Design review of a minibinder against a bacterial VapC toxin

The target was a bacterial VapC family toxin from a type II toxin-antitoxin system.

Target sequence: MNMRRFPKMHVFDANALIAWLRNEPGADEVRKLLLTSPICMAHAINYCEVFYDMIRVEGEEAAQKAMDDLQEVGVTYRDDMNITLCQTAGHIKAVFKRVSLADCFAMALAKQEGATLVTSDHHEFDPLVDKGICKIQFFR

Starting binder sequence: SFKNRALGEMKNAKHSLYMTAKKYGAEDDEAFADDPKEIFDLFDELVEMLKKPNLTEADKEEIRQKVAKLKRLVEALKAKIKAAAA

Predicted structure:
């Protein structure tokens, strides 16, 4: 075994994180990944999506607790915004209009790190599965 | 919770090692071929311990000691990588 490859790396979209936080359908699959994956990340934009969704649904205190819980369990906050990452996200968005900009950043981060993108959005991502951009894992 | 805090410390250590190895181009360096094995084996051992549904206080103390060891091994390897790049 060497450092050439870290064995598992996962980037989570907002829906994956919300499912774990709120114990929604698919939460057990996300929990399994959080237990076993040594490197778990989410882009700052997807962290922002979790925050405003939790405010809307459960209020400010619950939203802050959600942020604390994600950091505590080791979903690394990634604020990568260099021009190369932004152009990667922009290329994805230009070609795949259905994918939200926030999910384009999640996918761009996953591509950059050689990580698997964890999502529930079949509507956005089914067309991308075989395009070789990054590995995609559906948690439900 | 105890499990979430332990997982977080384990992942933070592994992420910081990954970022250091990437920064200094050490991911594929043969000079460090053996050093990560103890770290990866300890991480896998900790994951198996954290699968237990009801941790005793003795379990928690053992996990704390192994997490502390994991963090020390990671910091030592990060320092070795940085020194080799100097």
């Amino acid at each position: 075994m060497n450092m050439r490859r870290f064995p598992k790396m996962h980037v989570f979209d907002a829906n994956a994180l919300i499912a774990w936080l709120r114990n929604e359908p698919g939460a057990d699959e996300v929990r399994k990944l959080l237990l076993t994956s040594p490197i778990c990340m989410a882009h700052a934009i997807n962290y922002c999506e979790v925050f405003y969704d939790m405010i809307r649904v459960e209020g400010e205190e619950a939203a802050q607790k959600a942020m604390d819980d994600l950091q505590e369990v080791g979903v690394t906050y990634r604020d990568d915004m260099n021009i190369t990452l932004c152009q990667t996200a922009g290329h994805i968005k230009a070609v795949f209009k259905r994918v939200s900009l926030a999910d384009c950043f999640a996918m761009a981060l996953a591509k950059q790190e050689g990580a698997t993108l964890v999502t529930s959005d079949h509507h956005e991502f089914d067309p991308l599965v075989d395009k070789g951009i990054c590995k995609i894992q559906f948690f439900r | 919770s105890f499990k979430n805090r332990a997982l977080g410390e384990m992942k933070n250590a592994k992420h910081s090692l990954y970022m250091t190895a990437k920064k200094y181009g050490a991911e594929d360096d043969e000079a460090f071929a053996d050093d990560p094995k103890e770290i990866f084996d300890l991480f896998d051992e900790l994951v198996e311990m954290l699968k237990k549904p009801n941790l005793t206080e003795a379990d928690k103390e053992e996990i704390r000691q192994k997490v502390a060891k994991l963090k020390r091994l990671v910091e030592a390897l990060k320092a070795k990588i940085k020194a080799a790049a100097a």

All structures and binding outcomes described here came from prediction, and none was measured.

Mutant 1. Pro36Val seemed to diminish predicted affinity relative to the starting design, which served as the reference. The proline, in the binder's second helix, had rested against target Met3, whereas valine found no steady partner. Binder Phe40 picked up target Pro7, but in this background that apparently did not make up for the loss. The mutation was dropped.

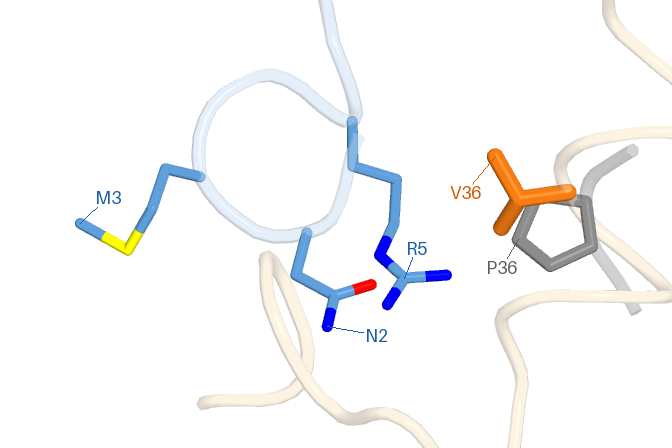
Pro36Val is shown near target Asn2, Met3 and Arg5, with the old side chain in gray, the new one in orange and target residues in blue. The close-ups each come from a single predicted structure, whose polar contacts are dashed; the text counts only contacts that most of the models share.

Mutant 2. In comparison to the reference, the binder carrying Tyr18Leu showed a large loss of predicted affinity. From the first helix, tyrosine had packed against target Phe6, Met9, Ile39 and Glu113 and hydrogen-bonded to that glutamate. Leucine kept only Phe6. New contacts from binder His15 to target Ile39, and from binder Ala21 and Glu27 to target Met3, did not compensate. The site probably suited a long aromatic side chain with a polar tip, and Tyr18 stayed.

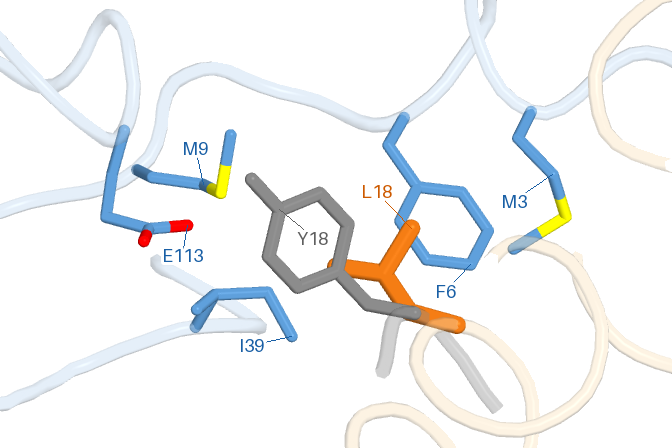
Tyr18Leu is shown with target Met3, Phe6, Met9, Ile39 and Glu113.

Mutant 3. With Lys14Ser swapped in, the design ended up a stronger predicted binder. Lysine, in the first helix, had lain against target Phe6 and Pro38, and serine kept only Pro38. Nearby, binder His15 gained packing on target Met41, and binder Tyr18 a hydrogen bond to the backbone of target Glu113. Binder Lys11 traded its hydrogen bond to the target backbone at Ser37 for one at Val73. The small side chain may have let the helix settle more favorably. This mutant became the reference.

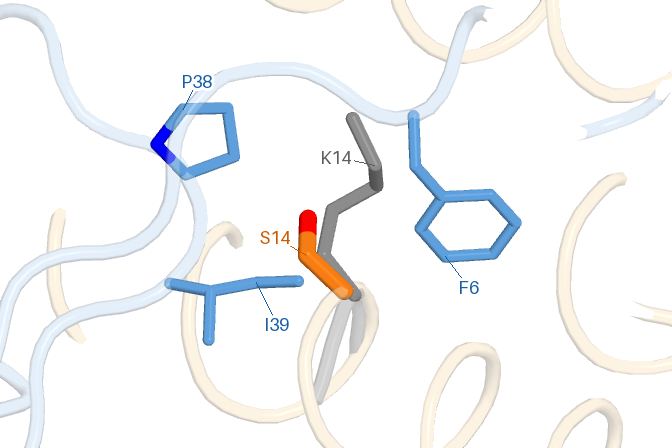
Lys14Ser is shown with target Phe6, Pro38 and Ile39.

Mutant 4. After Leu77Val, the binder showed parity in computed affinity with the reference. Leucine, in the third helix, had only grazed target Met3, and the shorter valine made no lasting contact. The position appeared too peripheral to matter much, and the mutation was not kept.

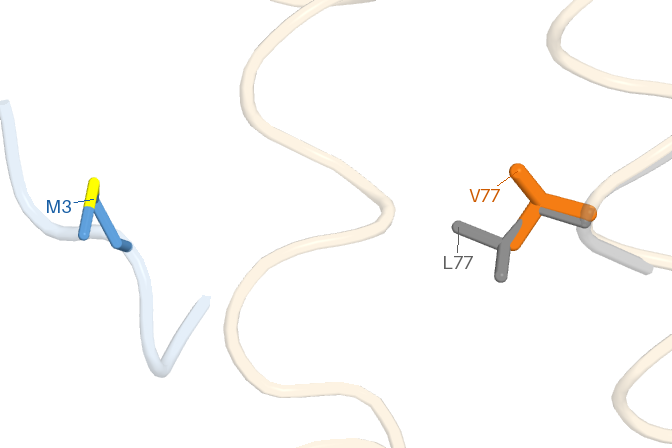
Leu77Val is shown with target Met3.

Mutant 5. Phe32Leu seemed to leave predicted affinity intact. Phenylalanine, in the second helix, had no stable contact with the target, and leucine merely brushed target Arg5. Binder Tyr18 lost its hydrogen bond to the backbone of target Glu113, which suggested that this recently gained bond contributed little. The reference stood.

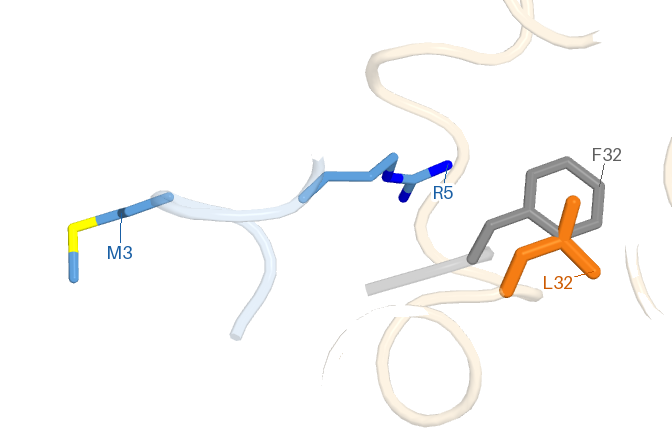
Phe32Leu is shown beside target Met3 and Arg5.

Mutant 6. Compared with the reference, the binder carrying Pro36Leu showed a gain in predicted affinity. Where proline had touched target Met3, leucine lay along target Arg4, Arg5 and Phe6. Binder Asp34 formed a salt bridge with target Arg4, while binder Lys37 packed on that arginine and made a backbone-to-backbone hydrogen bond with target Met3. Binder Tyr18 gave up its bond to the target Glu113 backbone. Replacing the rigid proline with a longer side chain plausibly helped the second helix accommodate the target's N-terminal loop. Lys14Ser+Pro36Leu became the reference.

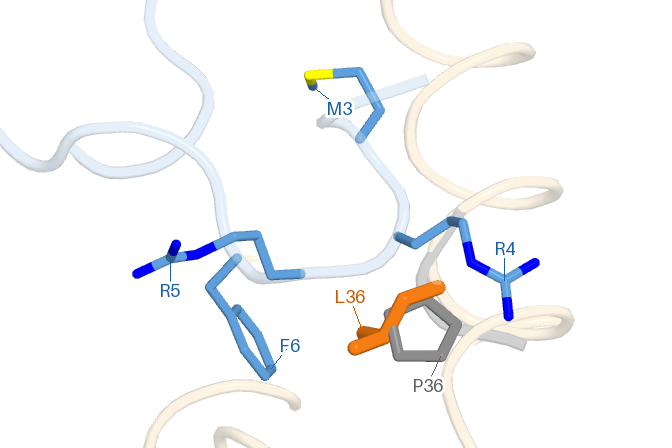
Pro36Leu is shown with target Met3, Arg4, Arg5 and Phe6.

Mutant 7. With Asp41Asn in place, the design was predicted to bind much like the reference. The second-helix aspartate had lightly touched target Met1 and Met3, and asparagine held neither. Binder Asp34 and Leu36 lost their contacts with target Arg4, and binder Lys37 its backbone bond to target Met3, so these interactions looked dispensable. The mutation was not carried forward.

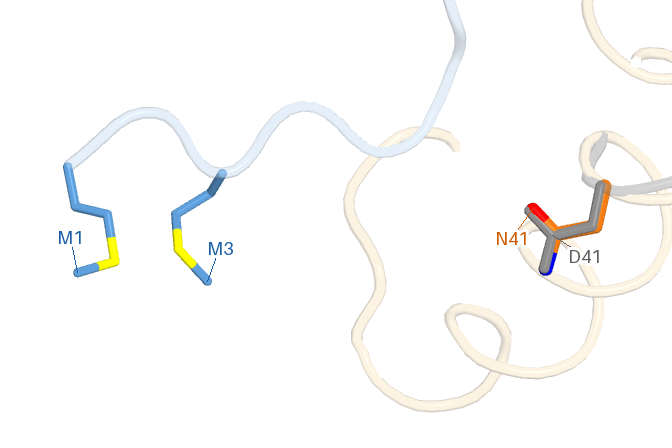
Asp41Asn is shown near target Met1 and Met3.

Mutant 8. After Leu36Lys, modelled affinity stayed level with the reference. Lysine packed against target Met3 and Phe6 and hydrogen-bonded to the backbone of target Arg4. The surrounding contacts reshuffled: binder Ala33 and Asp34 released target Arg4 and binder Lys37 lost its backbone bond, while binder Asp28 engaged target Arg4 and binder Glu30 and Ala33 met target Asn2. The target loop seemed able to adopt different, comparably good arrangements. Leu36 was retained.

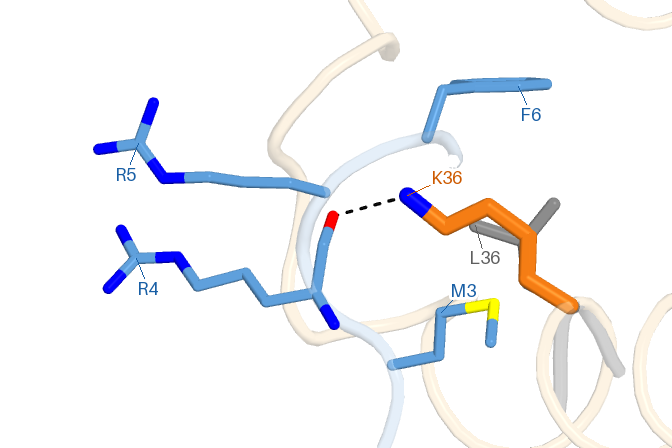
Leu36Lys is shown with target Met3, Arg4, Arg5 and Phe6.

Mutant 9. Ser14Asn seemed to diminish predicted affinity sharply. Serine had sat against target Pro38, but the mutant could not be placed on the target with confidence, leaving no new contacts to interpret. Length alone was an unlikely cause, since the longer lysine had been accommodated. Asparagine's branched polar group, held close to the helix, may have fitted poorly beside the target proline. Ser14 stayed.

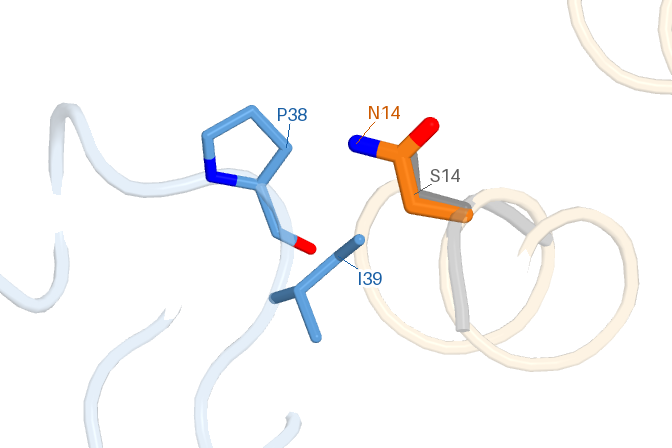
Ser14Asn is shown laid onto the earlier design's pose, with target Pro38 and Ile39.

Mutant 10. In comparison to the reference, the binder carrying Leu36Val showed essentially no change in predicted affinity. Valine kept only target Phe6, and the binder's Asp34 salt bridge and Lys37 backbone bond disappeared. Valine had fared worse than proline in mutant 1, yet here it matched leucine. One possible reason was that it now reached Phe6, which binder Lys14 had contacted in the starting design. The reference was unchanged.

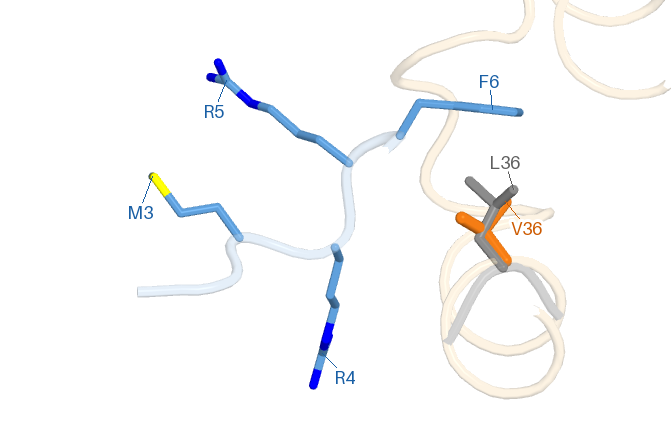
Leu36Val is shown with target Met3, Arg4, Arg5 and Phe6.

Mutant 11. With Val47Ala swapped in, the design ended up with about the reference's predicted binding strength. Valine, in the second helix, had covered target Leu35 and Thr36, while alanine reached only Leu35. Binder Lys11 also lost its bond to the target Val73 backbone. Neither lost contact appeared essential, but the mutation was not adopted.

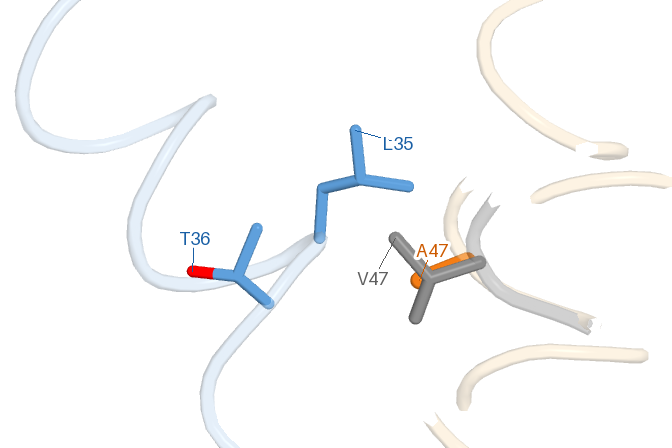
Val47Ala is shown beside target Leu35 and Thr36.

Mutant 12. After Arg5Tyr, the binder showed parity in predicted affinity with the reference. This arginine, early in the binder's first helix, had packed against target Glu72 and formed a salt bridge with it, whereas tyrosine hardly reached it. The ion pair was probably worth little, as is common where water competes for the charges. The arginine was kept.

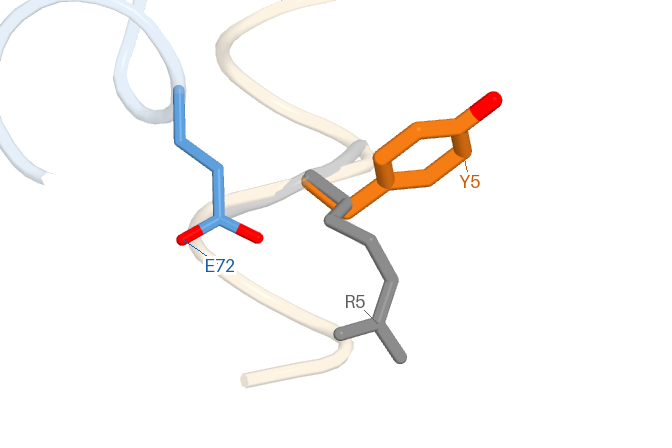
Arg5Tyr is shown with target Glu72.

Mutant 13. Lys37Tyr appeared to leave computed affinity intact. The second-helix lysine had packed on target Met3 and Arg4, with a hydrogen bond between its backbone and that of Met3. Tyrosine only skimmed target Asn2, Met3 and Arg4, and binder Leu36 slipped off target Arg4. A close hold on the target's first few residues again seemed optional. The reference stood.

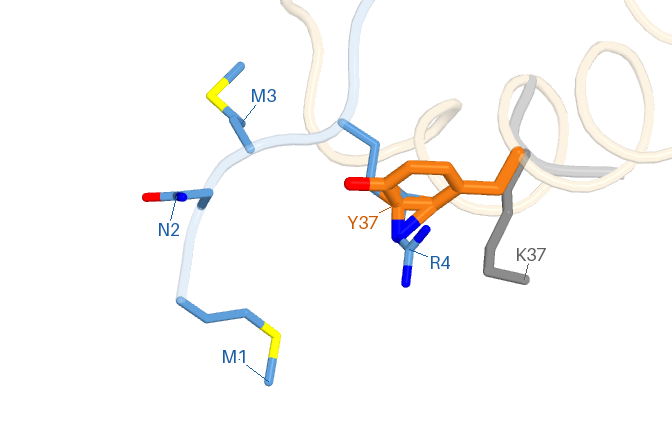
Lys37Tyr is shown with target Met1, Asn2, Met3 and Arg4.

Mutant 14. Against the reference, the binder carrying Gly8Tyr showed a loss of predicted affinity. Glycine, in the first helix, had made glancing contact with target Glu72, Val73 and Gly74. Tyrosine packed on Glu72, but binder Asn4 and Leu7 lost their packing on target Val73, as did binder Arg5 on target Glu72. The bulky ring likely propped the helix away from this surface. Gly8 stayed.

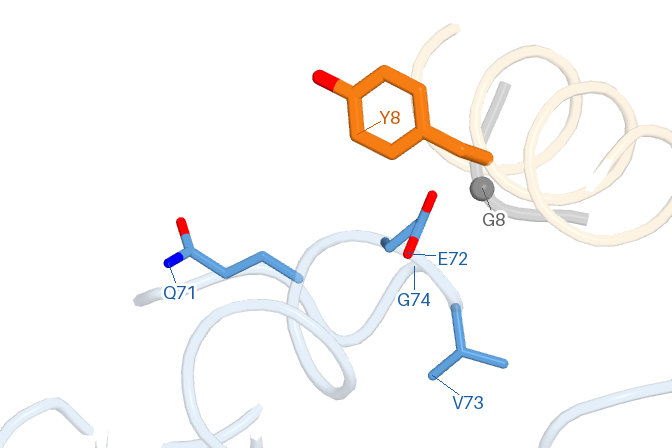
Gly8Tyr is shown with target Gln71, Glu72, Val73 and Gly74.

Mutant 15. With Glu27Asp in place, the design was expected to bind about as well as the reference. In the loop between the binder's first two helices, glutamate had just brushed target Phe6, and aspartate packed against it. A carboxylate is a poor partner for a nonpolar ring, which may explain why closer contact brought no benefit. The mutation was set aside.

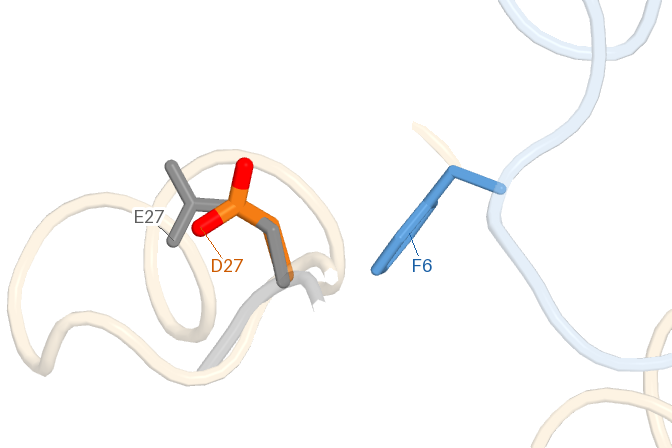
Glu27Asp is shown beside target Phe6.

Mutant 16. After Lys11Arg, predicted affinity was on a par with the reference. From the first helix, lysine had packed among target Leu34, Pro38, Cys40 and Gly74 and hydrogen-bonded to the target backbone at Leu34 and Val73. Arginine preserved all of this and added a bond to the backbone of target Ser37. Either long, positively charged donor seemed to satisfy these carbonyls, and Lys11 remained.

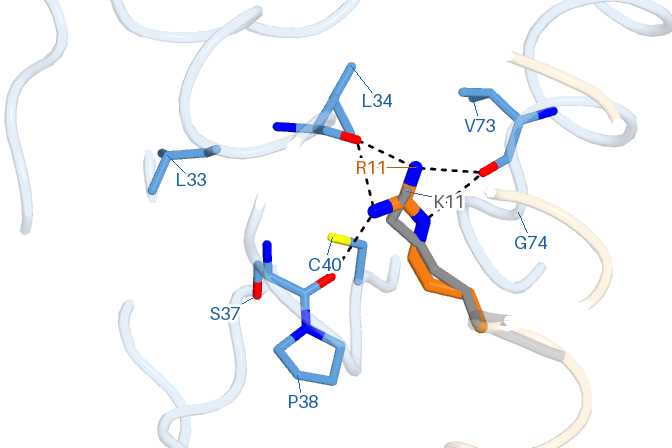
Lys11Arg is shown with target Leu34, Ser37, Pro38, Cys40, Val73 and Gly74.

Mutant 17. His15Trp seemed to diminish modelled affinity. The first-helix histidine had packed on target Met41 and Thr76 and hydrogen-bonded to target Arg78. Tryptophan lay against target Ile39, Thr76 and Arg78 without that bond. Binder Met19 lost its packing on target Arg78, and binder Lys11 its bond to target Val73. Although binder Lys22 no longer sat near the like charge of target Arg78, the smaller, hydrogen-bond-accepting ring apparently fitted better. His15 was retained.

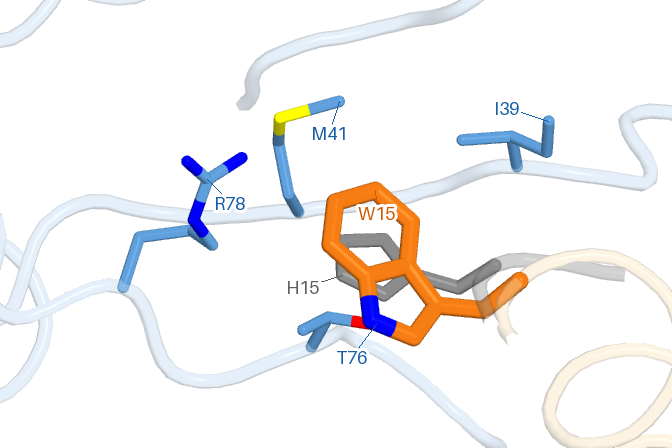
His15Trp is shown with target Ile39, Met41, Thr76 and Arg78.

Mutant 18. Compared with the reference, the binder carrying Ala33Ile showed no real change in predicted affinity. Alanine, in the second helix, had touched target Arg4, while isoleucine met target Met3 and Arg5. Binder Glu27 gained packing on target Phe6, but binder Asp34 and Leu36 let go of target Arg4 and binder Lys37 lost its backbone bond. Gains and losses may have cancelled, and the reference stood.

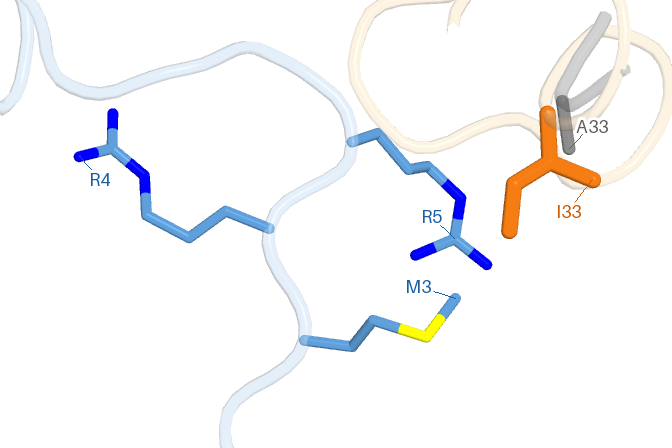
Ala33Ile is shown near target Met3, Arg4 and Arg5.

Mutant 19. With Asn4Glu swapped in, the design ended up matching the reference in predicted binding. Near the start of the first helix, glutamate kept asparagine's packing on target Glu72 and Val73 and also reached target Trp20. However, it brought negative charge close to target Asp69 and Glu72, and binder Leu7 lost target Val73, perhaps offsetting the added packing. The mutation was not kept.

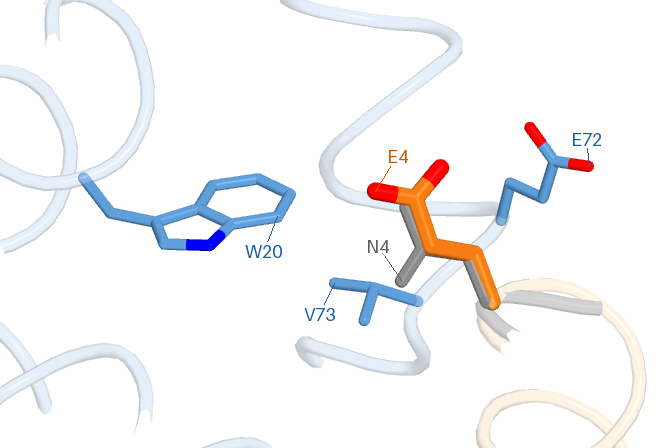
Asn4Glu is shown with target Trp20, Glu72 and Val73.

The best design overall was Lys14Ser+Pro36Leu. It was predicted to bind far better than the starting design, and its interface was modelled with confidence.

Final binder sequence: SFKNRALGEMKNASHSLYMTAKKYGAEDDEAFADDLKEIFDLFDELVEMLKKPNLTEADKEEIRQKVAKLKRLVEALKAKIKAAAA

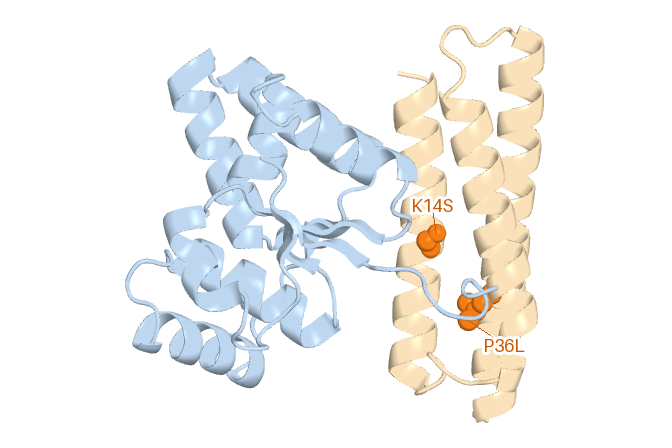
The whole final complex is shown with the target in pale blue, the binder in pale orange and the side chains changed by Lys14Ser+Pro36Leu as orange spheres.

Taken together, the predictions favored an interface carried by the binder's first helix. Position 18 did best with tyrosine, whose ring spanned target Phe6, Met9 and Ile39 and whose hydroxyl could bond to target Glu113. Position 15 preferred a compact hydrogen-bonding partner for target Arg78, and position 14 a small serine against target Pro38. Glycine at position 8 seemed to leave room for its neighbors to reach target Val73. Position 11 accepted lysine or arginine as a donor to the target backbone.

On the second helix, the predictions favored a side chain at position 36 that reached target Phe6, with leucine, lysine and valine serving comparably alongside binder Ser14. Binder Phe40 and Phe43 packed around target Pro38 but were never mutated, so their importance remained untested. Extra contacts with the target's first few residues, and the salt bridge to target Glu72, appeared to matter little. The changes to avoid, according to the predictions, were leucine at 18 and asparagine at 14 above all, followed by bulky aromatics at 8 and 15, and valine at 36 while Lys14 was still present.